User: How can a small protein cover hydrophobic side chains on a surface that also carries charges and exposed backbone groups? My target is a SET domain-containing protein from Mycena, and I have a 65-residue minibinder.

Target sequence: MKRGFLSNKNKKSPKSSPAPASDPKPVGASDGAQVTAGFQLSETCRPYSENPRIIEADYRHGQAPEASHFLYVPSTPGAATVVFIDHLANIQTISSWDVLNRPPPAIPDPPYVLEASSDKGIKMVARRPIAIGELVALERPLVVSRTDVAIAEDQSASGIFYRAALSGLSPATLSTIMALRNSFGPEQEPILGTLLTNYQPVIIPEIPHTEYSGLFPILCRANHDCSPNTNFFFNPRSFTGQFHAVRAIAKDEEITVLYSELAAPRDERRAELQEHYKFLCECSTCSLRPDLAEKSDSRRRAIGALIPMMHAGSYADDLTLARIEELLEWATEEGMYALYAEILVYGFGLGMRLGAPDVARKWSQMAATAFKILDGADSPRLS

Starting binder: MKFYLREVKSASFKGNRINFEFRDGRKVFLNFKKKTILIKDPDGSLALFKIKKVQDLLDEFGFEF

The two are predicted to dock like this:
Amino acid sequence: MKRGFLSNKNKKSPKSSPAPASDPKPVGASDGAQVTAGFQLSETCRPYSENPRIIEADYRHGQAPEASHFLYVPSTPGAATVVFIDHLANIQTISSWDVLNRPPPAIPDPPYVLEASSDKGIKMVARRPIAIGELVALERPLVVSRTDVAIAEDQSASGIFYRAALSGLSPATLSTIMALRNSFGPEQEPILGTLLTNYQPVIIPEIPHTEYSGLFPILCRANHDCSPNTNFFFNPRSFTGQFHAVRAIAKDEEITVLYSELAAPRDERRAELQEHYKFLCECSTCSLRPDLAEKSDSRRRAIGALIPMMHAGSYADDLTLARIEELLEWATEEGMYALYAEILVYGFGLGMRLGAPDVARKWSQMAATAFKILDGADSPRLS
Amino acid sequence: MKFYLREVKSASFKGNRINFEFRDGRKVFLNFKKKTILIKDPDGSLALFKIKKVQDLLDEFGFEF
Repeated sequence: MKRGFLSNKNKKSPKSSPAPASDPKPVGASDGAQVTAGFQLSETCRPYSENPRIIEADYRHGQAPEASHFLYVPSTPGAATVVFIDHLANIQTISSWDVLNRPPPAIPDPPYVLEASSDKGIKMVARRPIAIGELVALERPLVVSRTDVAIAEDQSASGIFYRAALSGLSPATLSTIMALRNSFGPEQEPILGTLLTNYQPVIIPEIPHTEYSGLFPILCRANHDCSPNTNFFFNPRSFTGQFHAVRAIAKDEEITVLYSELAAPRDERRAELQEHYKFLCECSTCSLRPDLAEKSDSRRRAIGALIPMMHAGSYADDLTLARIEELLEWATEEGMYALYAEILVYGFGLGMRLGAPDVARKWSQMAATAFKILDGADSPRLS
Repeated sequence: MKFYLREVKSASFKGNRINFEFRDGRKVFLNFKKKTILIKDPDGSLALFKIKKVQDLLDEFGFEF
């Protein structure tokens, strides 16, 4: 299964570092907390359409239908307005989705809190014990955009276009977005800088060849760990980003996620995080003493070497079931639960290829369990 | 003359070009490669400007929320 926003094919695509070590933010707010008295929701200040607003393309003089446009979806009770940025034909498809006419699901009494930290800005923390597989957080994105708009050749043009797209959001929603971390500094256009810092991958099954990025203002507050306790999943059935715990999380323990695919030695992980997210990773895995770090690096290098073959669906002639068992054990020891699940699927295919149906069935069943934990009980990967 | 982005009725973006249509019927064609802004009024009148850098675009034409 494909993973991370911006990490699947280019090294220049940033993903957010933790929120800056800055002002306290309202705990648990999705779109309510306001930074100034001038930013209040008013139906007369920012008209909302009850129907999606489709932006018609000007096709004069060879303007192609593949130009990006934006669509607003009206908010439902408890949800902010969503803006989509896509080709006109895809926007027309998106505007027909029944899920967008329903309120997002809610977690009554969410098990997390957002806390200010003196050294990391905002962090997400468990306020009670959280069980493995438990739904920790979910929210509908504020922005869903073709990724190629965010990384367009002319970033000044991209920035102006995003300003126009965001102008249709409520003042409270705009204030929420602009309060998010911008890791790129003042030389980057500030709207685009904030989006690039905080975008997460969104997979839309009905449009499988387009890469999307989504902005999730609560979920992006979770910090990175190279052995995270929580998995991000975009669930297209509810149109929400979701966090599920991939191990038990104690009360007061920080809730952490993986920012990009990091089956690599510590120095390579740190270099990628510095390049794309502008921070030095000091998680417990990156802080291992040298002998343990060497063992961790060896395991991650071995798992990383498998990834291209897993994604291509190809098998080396000398690959054995025993090797898969070893890699599964190492993925567990490294806290790489999402890759553990991918190795199980790959191992199922190898078991079938090698005429070992009992092992293949075992790994298929283990993969189904792992997908329930990663994605939730309604995971599209279970069918 | 200032343009307010909340008054945008429709927009398109490709490469280095943005086309805006405003609720009052004005159309604005930005070309970041040629560094031009072309403004078409509802009556068909055209005005073309060169901009040297993006900040000049913001200073002279706004594009504010």

Advisor: It has to bury nonpolar surface while leaving polar groups with partners or water. Here, binder F13, I18, F20 and F32 lie against the target helix running through A157, I160 and F161, and the binder's first strand meets target S68. Every structure and outcome I describe is a computed prediction, not a laboratory measurement. Each variant is compared with the reference, the best design so far.

User: What is the binding consequence of F13V?

Advisor: A large predicted decline. Binder F13 sits among target V149, A152, A157, S158 and F161, and its backbone hydrogen-bonds to that of S68. With valine, the binder cannot be placed reliably. A short, branched side chain probably reaches too little of this pocket. The start remains the reference.

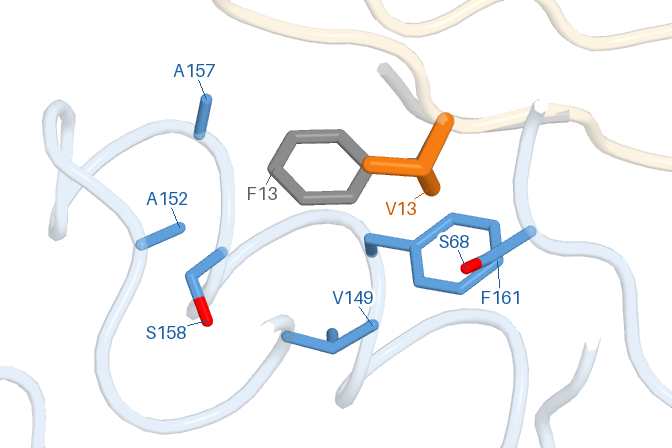
F13V laid onto the earlier pose, with the old side chain gray, the new one orange and target residues, including V149, A157 and F161, blue. Each close-up shows one of several predicted models, with close polar atoms joined by dashes; the text goes by what most predictions agree on, which may be fewer bonds.

User: Where does the variant with L30I and L46E land relative to the reference?

Advisor: Far above it in the prediction. Binder position 30 trades a glancing contact with target I160 for one with Y59. Position 46, previously without a stable partner, meets target P52, though near the like charge of E56. The binder shifts, bringing its L38 onto target I55 and its F49 onto target F39. That repositioning may explain the gain, but neither mutation can be credited alone. Both carry forward.

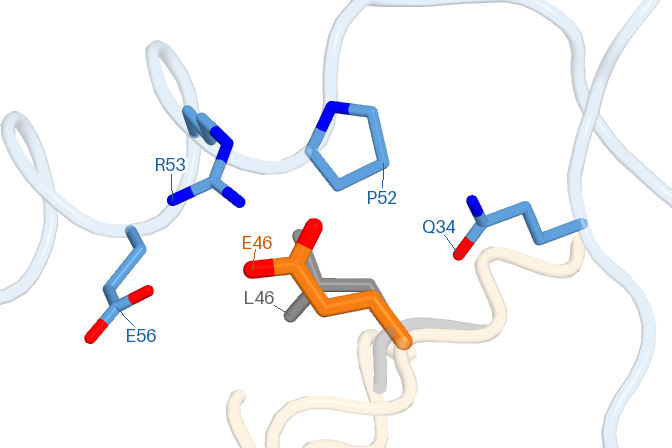
L46E with target Q34, P52, R53 and E56, the old binder laid onto the new pose.

User: What's the likely effect of K14Y?

Advisor: Likely a gain in binding. The reference's lysine rests against target A67, whereas tyrosine also reaches H61 and E66. Its broad ring probably offers these residues more packing surface. Binder L5 also gains a backbone hydrogen bond to target S167. K14Y joins the reference.

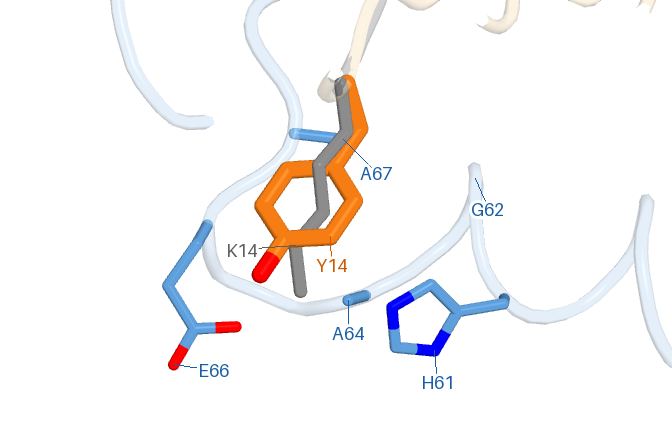
K14Y beside target H61, E66 and A67.

User: Is the variant with I18L and N31D a tighter or a looser binder?

Advisor: Looser, as modelled. Leucine keeps isoleucine's contacts with target A157, I160 and F161. Aspartate gives up asparagine's hydrogen bond to target D58 and lies against Y59, while binder R17 loses its salt bridge to D58. Repulsion between the carboxylates is plausible, although leucine's different shape could also matter. Neither mutation is kept.

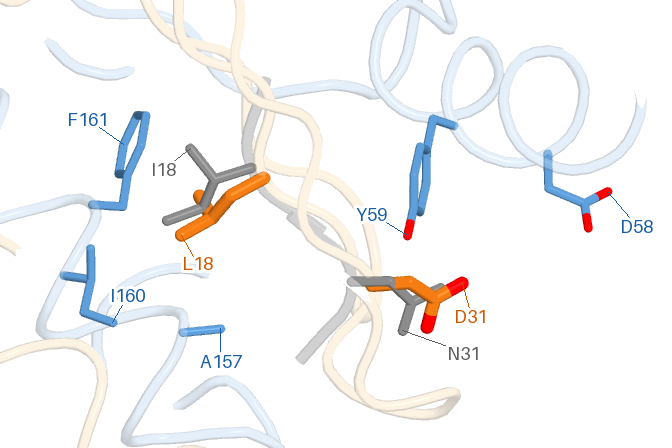
I18L and N31D with target D58, Y59, A157, I160 and F161.

User: In brief, what does S45E do to binding?

Advisor: It brings a predicted decline. Neither serine nor glutamate makes a lasting contact with the target, so the contacts do not explain the result. Binder S45 stays.

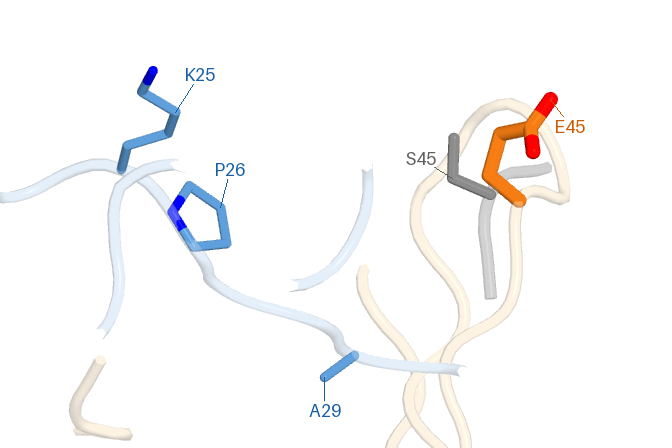
S45E with target K25, P26 and A29.

User: Where does E60K land?

Advisor: Below the reference, by prediction. E60, on the binder's helix, fits against target L41, S42 and C45 and hydrogen-bonds to the backbone and side chain of S42. Lysine holds none of these contacts, and the pose shifts. The site probably suits a hydrogen-bond acceptor, a role lysine's side chain cannot fill. E60 stays.

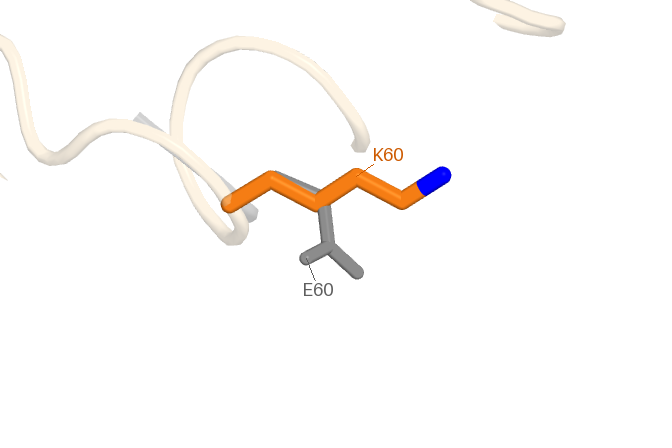
E60K, the old binder laid onto the new pose, with no target residue close enough to draw.

User: What's the likely effect of I30W with V54A?

Advisor: Likely no real change. On the binder's third strand, tryptophan reaches target A157 and I160, where isoleucine has no consistent partner. Helix position 54 touches target S156 either way. As the pose shifts, binder L57 gains target I160, but binder I18 and F20 lose it, and binder F13 loses target A157. New packing seems to replace old. The reference is unchanged.

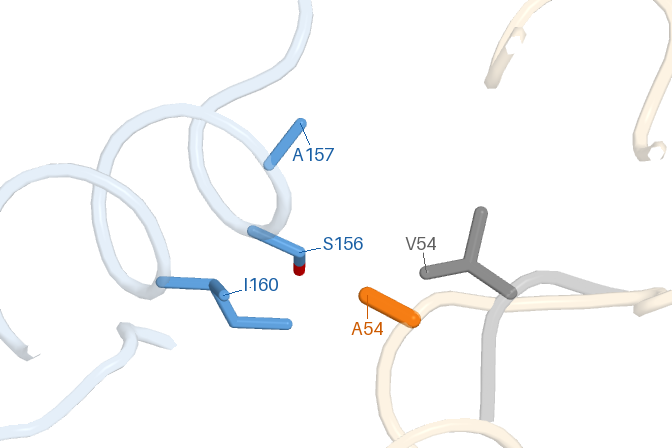
V54A with target S156, A157 and I160.

User: Does combining L5M and D41A make binding tighter or looser?

Advisor: Much looser, in the prediction. Binder loop residue L5 contacts target R163 and A164 and makes a backbone hydrogen bond to S167; methionine retains only A164. Binder position 41 has no stable target contact in either form, though it could matter to the fold. The loop's lost contacts are a plausible cause, but the mutations are not separated. Both are dropped.

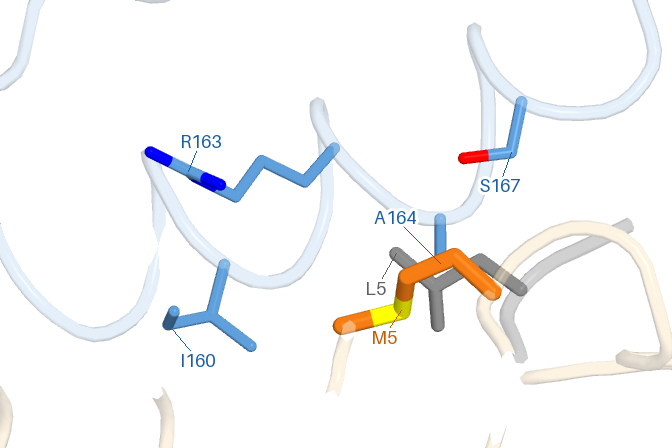
L5M with target R163, A164 and S167.

User: Sum up the binding consequence of F13M with F32V.

Advisor: A computed decline. Methionine keeps the backbone bond to target S68 and contacts with A157, S158 and F161, but misses V149 and A152. Binder loop residue F32 covers target S156, A157 and I160, while valine touches only A157. Both mutations thin the packing, so this variant alone cannot assign the cost. Neither carries forward.

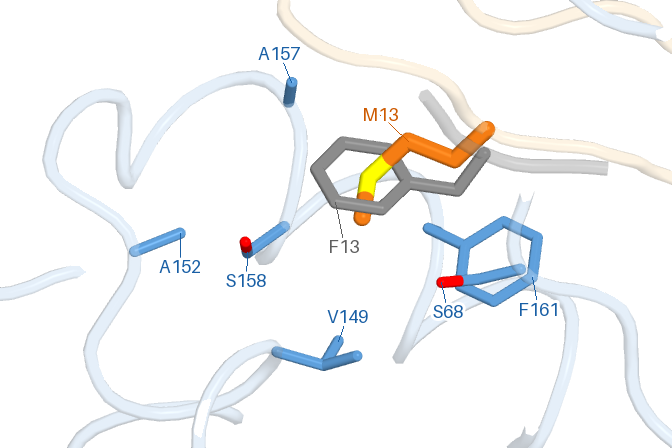
F13M with target S68, V149, A152, A157 and F161.

User: Where does K52S stand against the reference?

Advisor: On par, as predicted. This binder loop residue pairs backbone to backbone with target T44. Serine preserves that bond and adds another to T44's backbone, while binder R17 and N31 trade their bonds to target D58 for contacts with Y59. A contact made through the main chain probably has little need of lysine. The reference keeps K52.

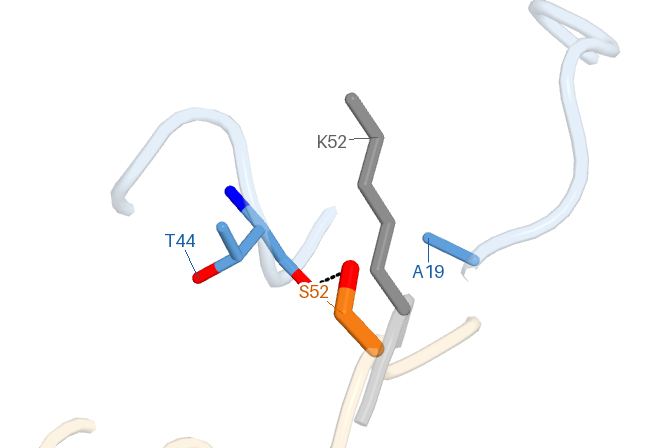
K52S with target A19 and T44.

User: What should I expect from F13Y?

Advisor: Likely a loss in binding. Tyrosine retains the backbone bond to target S68 and most of phenylalanine's contacts, but leaves A152 and leans on S68 as the pose shifts. The added hydroxyl may be awkward to accommodate in this largely nonpolar pocket. F13 stays.

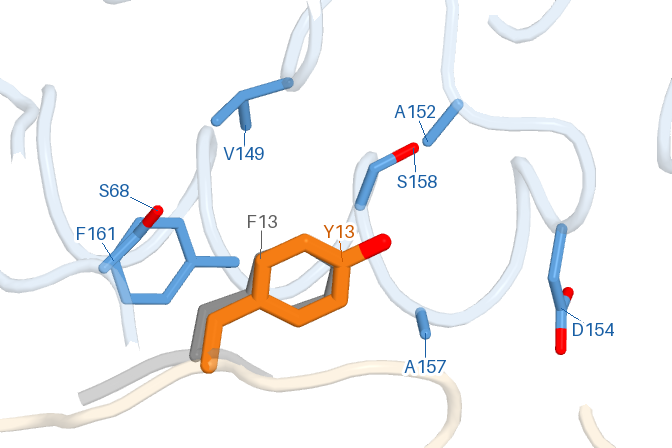
F13Y among target S68, V149, A152, A157 and F161.

User: Tighter or looser with R6V and I51N?

Advisor: Looser, by prediction. In the binder's loop, valine settles against target S167, which arginine only grazes. On the fifth strand, isoleucine packs against target C45, whereas asparagine merely brushes T44 and C45. The pose shifts, and binder E60 and F61 lose packing with target S42 and C45, respectively. A polar residue may weaken this patch, though R6V could contribute. Neither is kept.

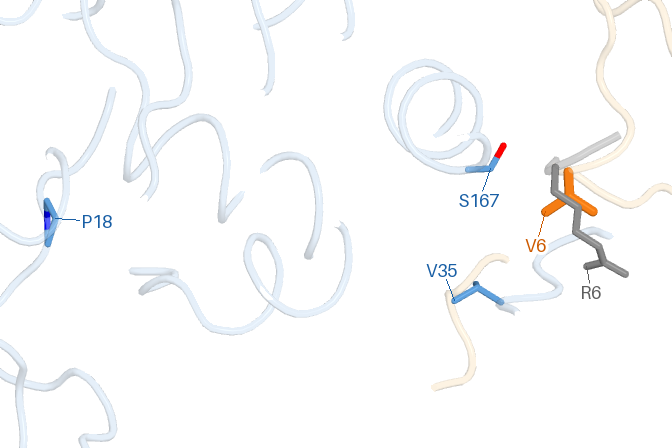
R6V with target P18, V35 and S167.

User: What is the consequence of F32M with D41W?

Advisor: A large predicted decline. No dependable pose emerges, so there are no new contacts to interpret. Removing binder F32's ring from target S156, A157 and I160 may be costly, or tryptophan may disturb the binder's fourth strand, where D41 has no regular target partner. The reference stands.

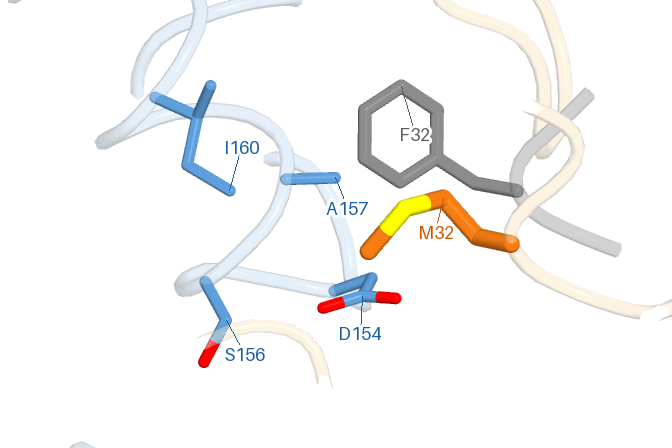
F32M with target D154, S156, A157 and I160.

User: Where does the variant with R6K and F32K land?

Advisor: Far below the reference, as computed, again without a reliable pose. R6K conserves the charge at a position that only skims target S167, while F32K puts a charge where a ring covers target A157 and I160. Chemistry makes F32K the likelier cause, but it is not isolated. Both are dropped.

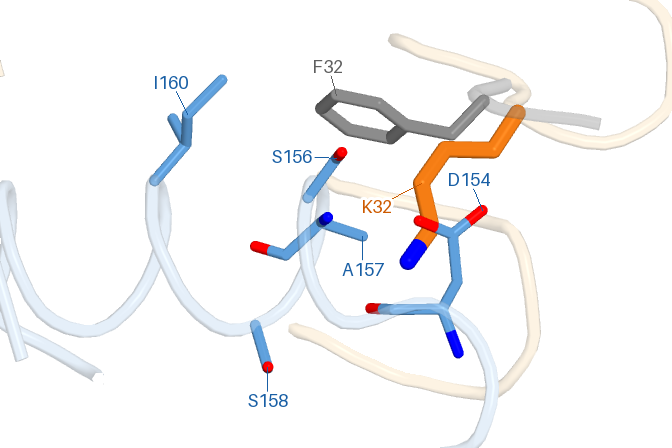
F32K laid onto the earlier pose, with target S156, A157 and I160.

User: What's the likely effect of F13M alone?

Advisor: Likely no real change. Methionine again loses target V149 and A152 but keeps A157, S158, F161 and the backbone bond to S68. A long, flexible, nonpolar chain apparently fills enough of the pocket. This points to F32V as the liability in the earlier pair, at least alongside methionine. The reference keeps F13.

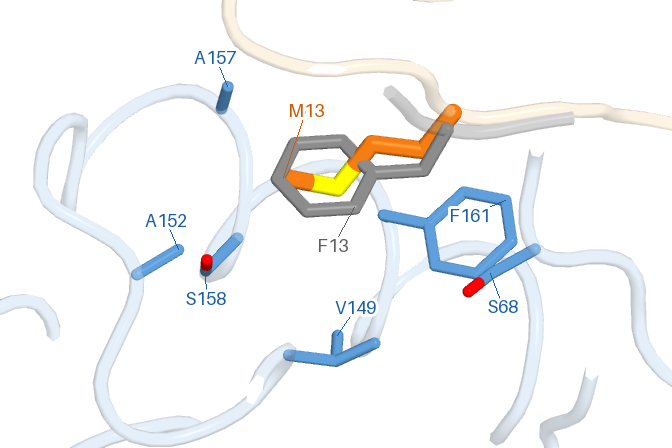
F13M among target S68, V149, A152, A157, S158 and F161.

User: Which design comes out best overall?

Advisor: The one carrying K14Y, L30I and L46E. It is predicted to bind far better than the start, with a confidently modelled interface.

Final binder: MKFYLREVKSASFYGNRINFEFRDGRKVFINFKKKTILIKDPDGSEALFKIKKVQDLLDEFGFEF

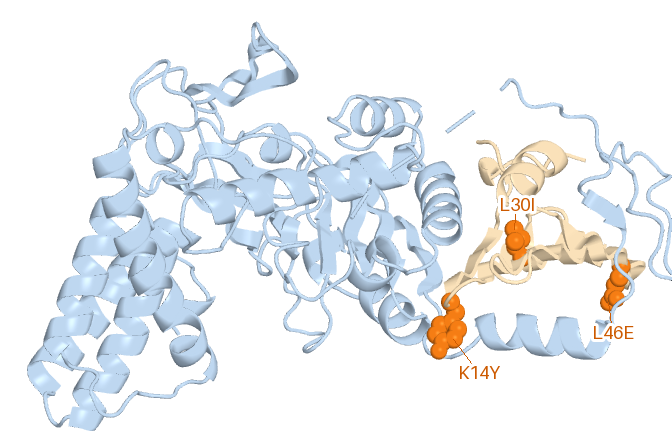
The final complex, target pale blue and binder pale orange, with the side chains changed by K14Y, L30I and L46E as orange spheres.

User: What does this target want from a binder?

Advisor: The predictions favor nonpolar cover for target A157, I160 and F161, supplied by binder positions 13, 18, 20 and 32. Position 13 suits phenylalanine or methionine, while tyrosine fares worse and valine far worse. Phenylalanine looks preferable at 32, although every replacement comes with another mutation.

Around that core, they favor tyrosine at binder 14 against target H61, E66 and A67, glutamate at binder 60 to hydrogen-bond with target S42, and binder I30 and E46 as a pair. Binder L48, K50 and K52 extend the interface through backbone bonds to target Y48, R46 and T44, with serine tolerated at 52.

Paired mutations suggest, less firmly, keeping leucine at binder 5, a neutral hydrogen-bonding residue at 31 beside target D58, and a nonpolar residue at 51 against target C45. The predictions argue against lysine at binder 60, glutamate at 45, and probably a small or charged side chain at 32.